Biochemist: The target is the chaperone modulatory protein CbpM from Pseudohalioglobus sediminis: MNAMELQVSYQELCEYDEIDEAVVLRVVEYNIAAPVTGRDVASWHFRTTDVSWIHKALRLRRDLDIDWIAVATIIDLLKQQQSLAEENRRLRQQLRRFFSE

The starting design is a 79-residue minibinder: SDDERFARRLFRDFKKRYEAARRILRAEGAGEYEALKDLVYDRVKDRFENENLSLDEVISMLDIGMEVFPLLVDIARNQ

The predicted pose of the binder on its target:
Amino acid sequence: MNAMELQVSYQELCEYDEIDEAVVLRVVEYNIAAPVTGRDVASWHFRTTDVSWIHKALRLRRDLDIDWIAVATIIDLLKQQQSLAEENRRLRQQLRRFFSE
Amino acid sequence: SDDERFARRLFRDFKKRYEAARRILRAEGAGEYEALKDLVYDRVKDRFENENLSLDEVISMLDIGMEVFPLLVDIARNQ
């Protein structure tokens, strides 16, 4: 566990009406989220950043009524877009320091 | 009703966004992204035409599609 990152248990996730064991197994299967600790589903914990992706996946599935493969594909593309945006911001900050006047 | 008229306007705007994305993805030769764009549009259209969705449900559904079409265009152009 990273010292500064909060975690959410499987039980806490299931407090949401749309989350059950089948949903959690699917999001792990398709790499939407990955448990940080735990030997089985009931003992799993997830990073809060992954919880955000789980919620996004559920909204995609609910609102579009599409299969999990399509959901996972869209999530992968969203993660790719976010990663590129973060790297772009980091590079611009490095340039700003270099040219600050 | 006012809600039904507003929902149809929102769907018309959504369709325009779909068509714009289609033109761009075809020009880029991005067949995989064209297929995903079509899946999203077809599911939204089917639900809009065949389900009794509240205005809030329509807005929520259309907002996702409005996010997905530019995402696919952006990714296709950056490959």

Where do they meet?

Structural biologist: On a helical patch of the target, where Leu60, Leu64, Ile74, Leu77 and Leu78 offer hydrophobic surface, bordered by Lys56, Arg59, Asp63, Gln81 and a loop carrying Asp65 and Ile66. The binder covers it with its second and third helices. All structures and binding outcomes here are predictions from modelled interfaces, not measurements.

Biochemist: What happens when the binder takes Arg43His and Ile64Tyr?

Structural biologist: Predicted affinity falls sharply, and the model cannot place the binder reliably. Arg43 originally forms a salt bridge and a backbone hydrogen bond with target Asp65, while Ile64 rests against target Arg59, Leu60, Asp63 and Leu64. Histidine may be too short, or tyrosine too bulky.

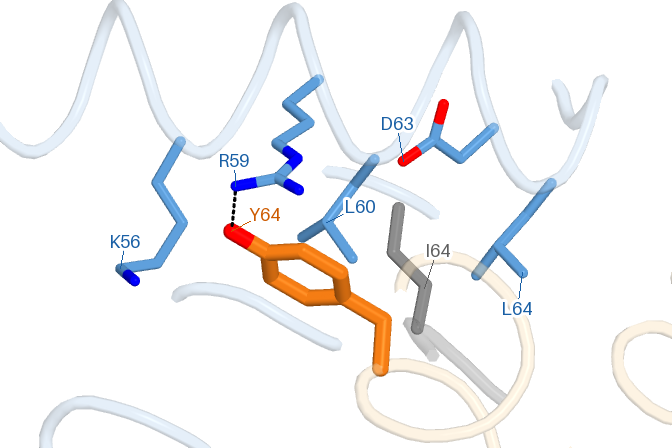
Ile64Tyr beside target Lys56, Arg59, Leu60, Asp63 and Leu64, with the old side chain gray, the new one orange and target residues blue. Dashes in these pictures mark polar contacts in a single prediction; the description keeps to bonds found in a majority of the models.

Biochemist: And Tyr33Ser, Leu36Val, Arg47Trp and Glu67Ile?

Structural biologist: This ranks far lower, again without a dependable structure. The original residues respectively touch target Leu77, touch Ile74, hydrogen-bond to the backbone of Arg62 and Asp63, and pair with Lys56. Any of these could matter.

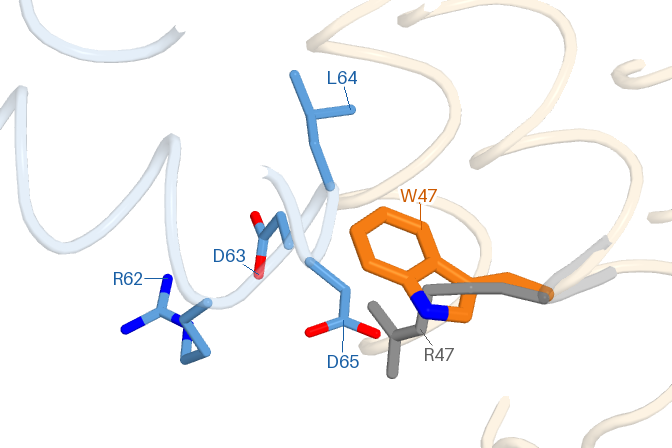
Arg47Trp, laid onto the earlier design's pose, near target Arg62, Asp63, Leu64 and Asp65.

Biochemist: What about Asp42Asn with Ile64Ala?

Structural biologist: The modelled interaction gets stronger, making this the incumbent. Alanine keeps only isoleucine's contact with target Leu64, and binder Leu36 now reaches target Thr73. Position 42 has no steady contact. The helices may settle differently around a smaller side chain, but neither change is tested alone.

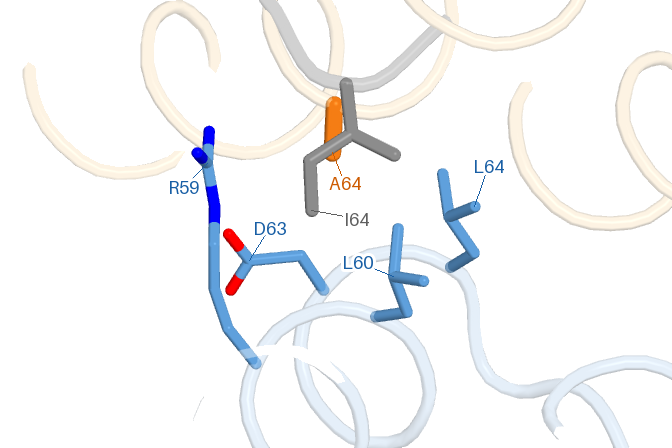
Ile64Ala beside target Arg59, Leu60, Asp63 and Leu64.

Biochemist: Building on that, Asp63Glu and Ile75Leu?

Structural biologist: The ranking holds level, so the incumbent stays. The longer glutamate makes a salt bridge with target Arg59, and leucine adds target Gln80 to its neighbours, but binder Leu36 loses target Thr73. New contacts need not bring a net gain.

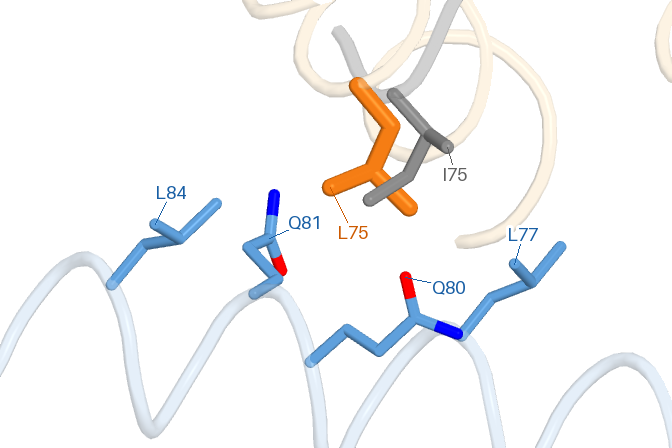
Ile75Leu near target Leu77, Gln80, Gln81 and Leu84.

Biochemist: How do Arg43Lys and Leu71Ile fare?

Structural biologist: Predicted affinity falls steeply. Lysine still hydrogen-bonds to target Asp65 and forms a salt bridge there, and isoleucine keeps leucine's partners, target Leu77, Leu78 and Gln81. The contacts do not explain the drop.

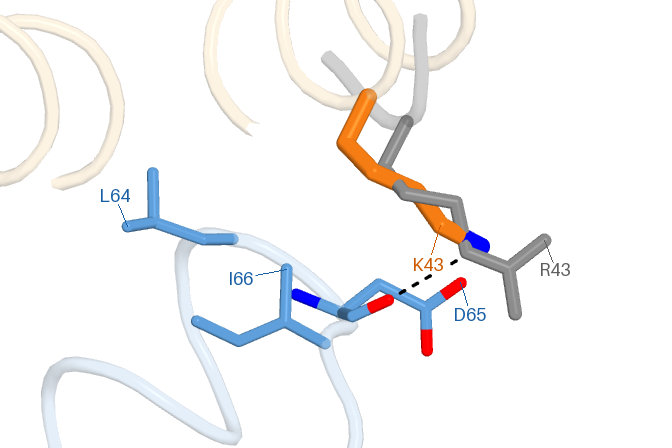
Arg43Lys beside target Leu64, Asp65 and Ile66.

Biochemist: Take Lys16Arg, Tyr33Leu, Leu71Val and Ile75Thr.

Structural biologist: The variant ranks about the same and is not kept. Valine preserves position 71's contacts, Leu33 only grazes target Leu77, and Thr75 loses target Gln81. Position 16 is off the interface. A smaller hydrophobic residue seems tolerable at 71 in this combination.

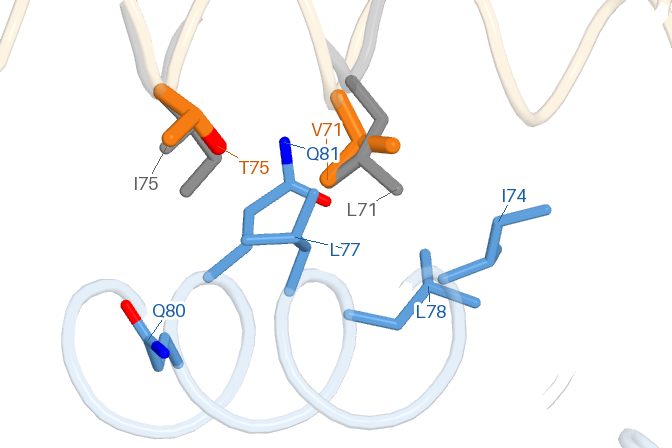
Leu71Val and Ile75Thr near target Ile74, Leu77, Leu78, Gln80 and Gln81.

Biochemist: And Val40Leu together with Leu71Ile?

Structural biologist: It ranks much lower, with no trustworthy placement. Val40 lies against target Leu64 in the incumbent, where leucine might crowd it. Leu71Ile now appears in two poor variants, which is suggestive, though valine's tolerance argues against blaming a branch near the backbone.

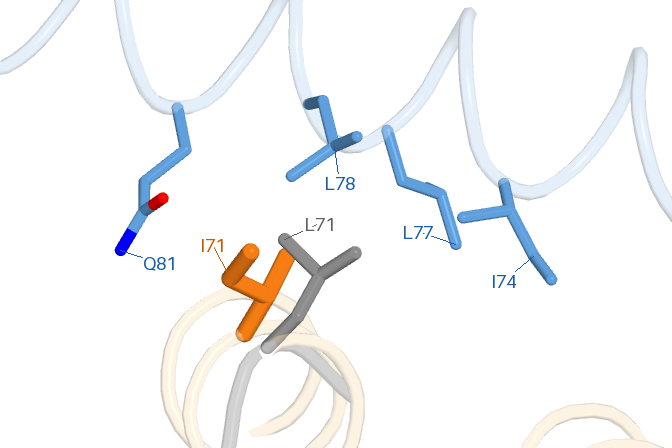
Leu71Ile near target Ile74, Leu77, Leu78 and Gln81.

Biochemist: What do Ala20Glu, Ser60Arg, Pro70Asp and Ile75Thr do?

Structural biologist: Predicted affinity rises, and this becomes the incumbent. Arg60 replaces serine's hydrogen bond to target Asp63 with a salt bridge, despite the like charge of target Arg62 nearby. Thr75 only brushes target Leu77, and positions 20 and 70 make no steady contact. The salt bridge may help, as may removing a proline from a helix, but the credit cannot be divided.

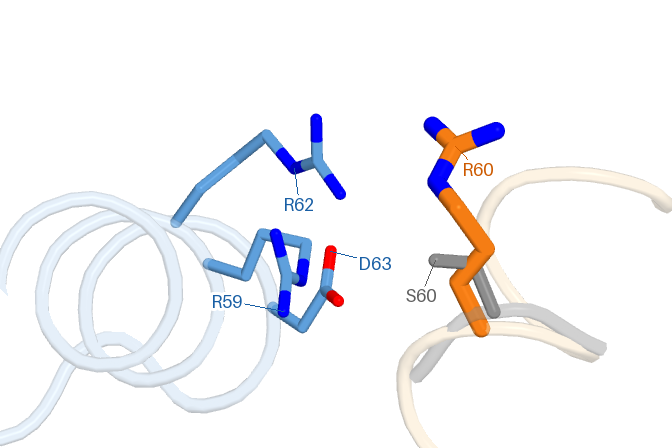
Ser60Arg beside target Arg59, Arg62 and Asp63.

Biochemist: From there, Leu36Trp and Leu71Ser?

Structural biologist: The modelled interaction gets much weaker. Tryptophan retains leucine's contacts with target Ala70 and Thr73. Serine hydrogen-bonds to the backbone of target Leu77 and still touches Leu78, but loses Gln81. A small polar residue probably covers those leucines poorly, though tryptophan's bulk could also hurt.

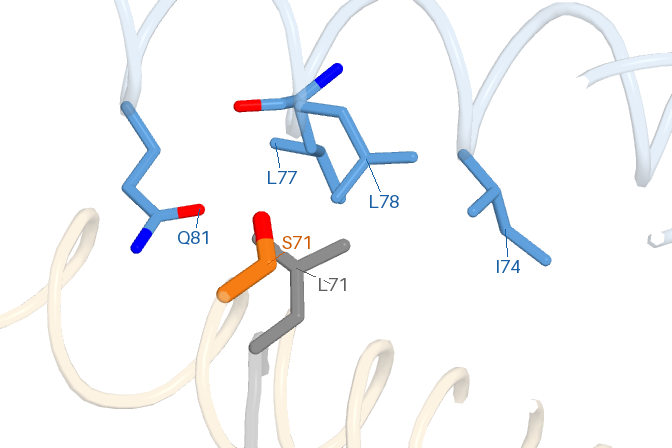
Leu71Ser near target Ile74, Leu77, Leu78 and Gln81.

Biochemist: How about Phe6Glu, Ala27Glu, Glu32Ala and Ala64Leu?

Structural biologist: Predicted affinity is essentially unchanged. Leucine regains target Arg59, Leu60 and Asp63, while binder Leu39 and Met61 lose contacts. The other changed positions are off the interface. So position 64 apparently need not be small, but filling it brings no evident gain.

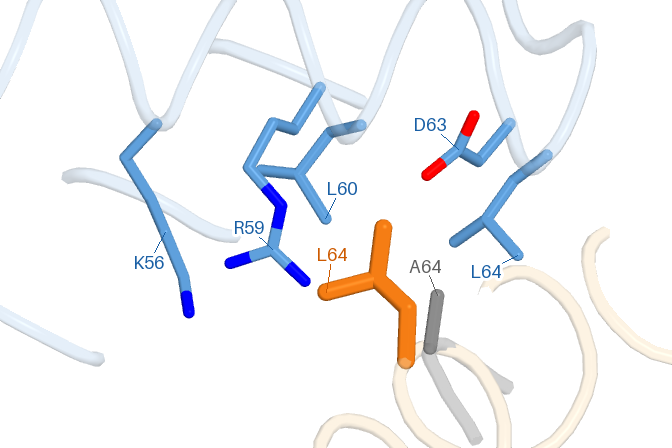
Ala64Leu beside target Lys56, Arg59, Leu60, Asp63 and Leu64.

Biochemist: Consider Leu36Ala, Leu39Asn, Leu71Glu and Asp74Glu.

Structural biologist: That ranks far below the incumbent. Ala36 loses target Ala70 and Thr73, Asn39 scarcely reaches target Ile66, and Glu74 has no steady partner. Glu71 gains a salt bridge with target Lys56 but gives up Leu77 and Gln81. The charge pair probably cannot repay so much lost hydrophobic packing.

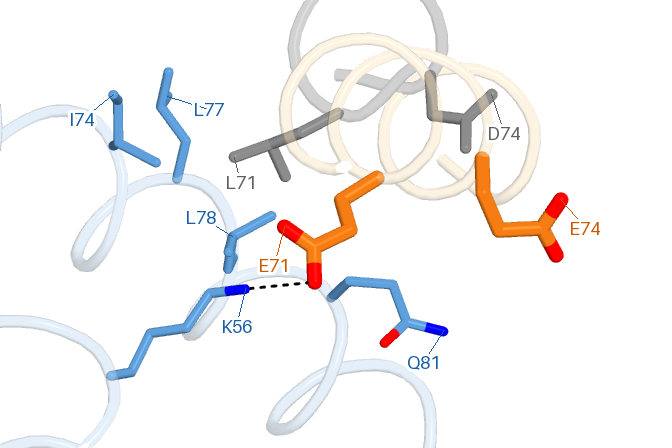
Leu71Glu and Asp74Glu near target Lys56, Ile74, Leu77, Leu78 and Gln81.

Biochemist: What of Arg43Val and Leu72Val?

Structural biologist: Predicted affinity falls. Val43 still touches target Asp65 and Ile66 but cannot supply arginine's hydrogen bond or salt bridge. Position 72 skims target Leu77 either way, so the lost polar bonds are the likelier cause.

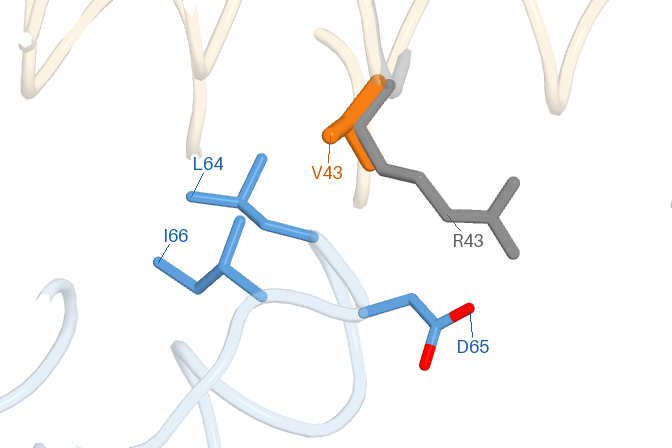
Arg43Val beside target Leu64, Asp65 and Ile66.

Biochemist: And Leu36Phe, Leu39Val, Arg43Tyr and Gln79Leu?

Structural biologist: The ranking drops a long way, and no reliable complex emerges. In the incumbent, positions 36, 39 and 43 cover the target from Asp65 to Thr73, while Gln79 has no steady contact. Aromatic rings may fit poorly here, and tyrosine lacks arginine's charge.

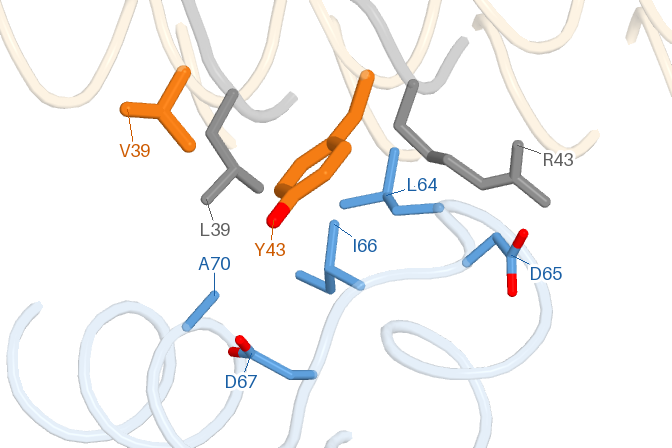
Arg43Tyr and Leu39Val near target Leu64, Asp65, Ile66, Asp67 and Ala70.

Biochemist: Does anything move with Lys15Glu, Glu28Leu, Tyr33Leu and Val44Ala?

Structural biologist: The modelled interaction stays about as strong. Leu33 makes less contact with target Leu77 than tyrosine, and Ala44 loses a faint touch on target Leu64. Positions 15 and 28 are away from the target. The lost contacts look peripheral.

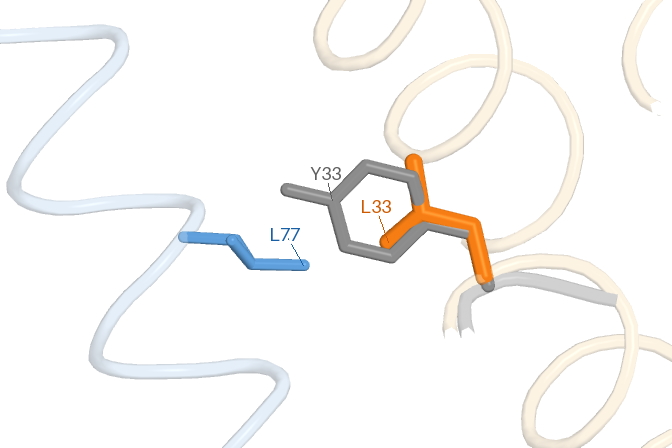
Tyr33Leu beside target Leu77.

Biochemist: What about Leu36Met, Met61Phe, Ala64Ile and Thr75Val?

Structural biologist: This ranks lower. Met36 adds target Ile74, Phe61 stays against target Asp63, Ile64 recovers its original contacts, and Val75 sits closer against target Leu77. The added contacts do not account for the loss, although crowding is possible.

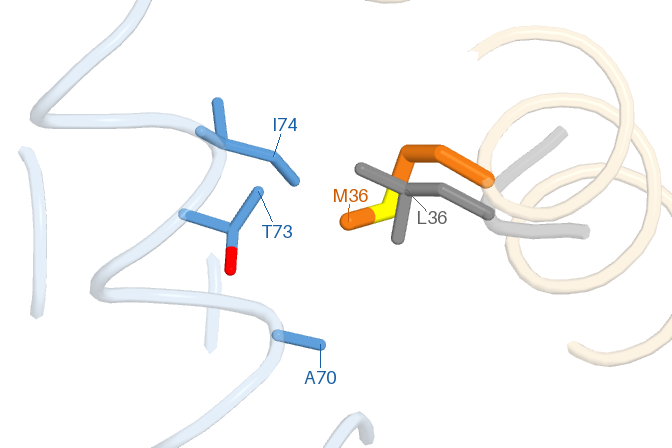
Leu36Met near target Ala70, Thr73 and Ile74.

Biochemist: And Lys37Ala, Asp74Ser, Thr75Val and Asn78Ser?

Structural biologist: Predicted affinity holds steady. Ser74 hydrogen-bonds to target Gln81, which aspartate hardly reached, and Val75 firms up the contact with target Leu77. Positions 37 and 78 have no steady partners. This edge of the site seems permissive.

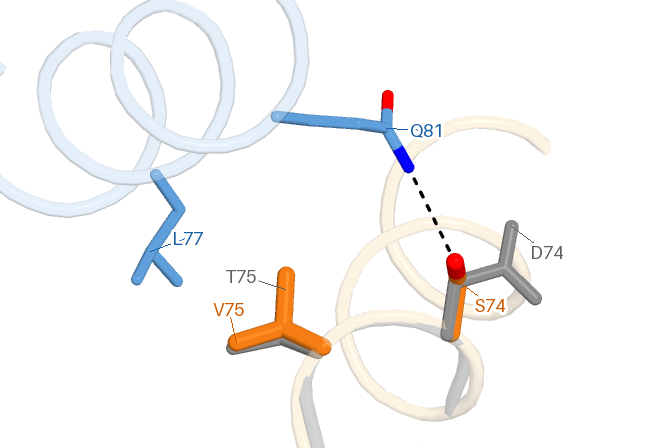
Asp74Ser and Thr75Val beside target Leu77 and Gln81.

Biochemist: How do Arg17Gly, Tyr33Leu, Val44Ala and Asp74Ala compare?

Structural biologist: They rank level with the incumbent. Leu33 again loosens from target Leu77, Ala44 leaves target Leu64, and Ala74, like aspartate, only grazes target Gln81. Position 17 is off the interface. Neither the ring at 33 nor the charge at 74 appears essential.

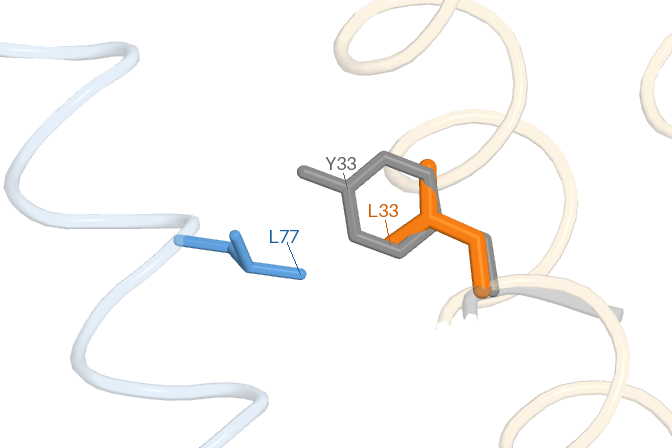
Tyr33Leu beside target Leu77.

Biochemist: Which design comes out best overall?

Structural biologist: The incumbent carrying Ala20Glu, Asp42Asn, Ser60Arg, Ile64Ala, Pro70Asp and Ile75Thr, which ranks far higher than the start and has a confidently predicted interface: SDDERFARRLFRDFKKRYEEARRILRAEGAGEYEALKDLVYNRVKDRFENENLSLDEVIRMLDAGMEVFDLLVDTARNQ

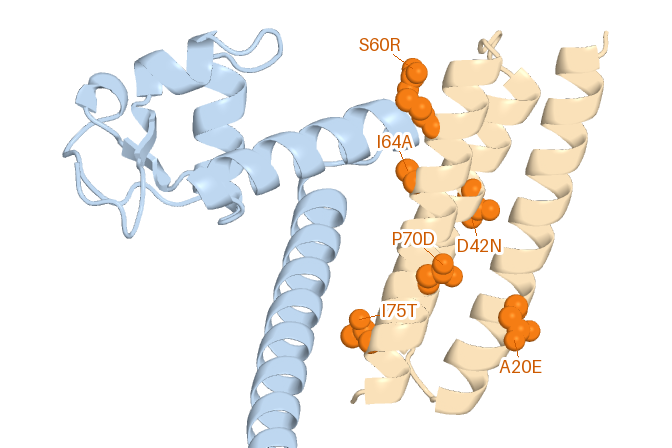
The final complex, with the target pale blue, the binder pale orange and side chains that differ from the start as orange spheres.

Biochemist: So what does this target want from a binder?

Structural biologist: The predictions favor an aliphatic core bordered by complementary charges. Binder Leu36 covers target Ala70 and Thr73, Leu39 covers Ile66, Val40 and Ala64 meet Leu64, Val68 meets Ile74, and Leu71 lies across Leu77 and Leu78. Around them, binder Arg43 grips target Asp65, Arg47 and Arg60 engage the backbone and charge of Asp63, and Glu67 pairs with Lys56.

They favor keeping Leu36 and Arg43, since every variant replacing either ranks lower, and avoiding isoleucine or polar residues at 71. Binder position 64 accepts alanine or leucine, and 33, 44, 74 and 75 look forgiving. Because the changes always come in groups, these preferences remain inferences.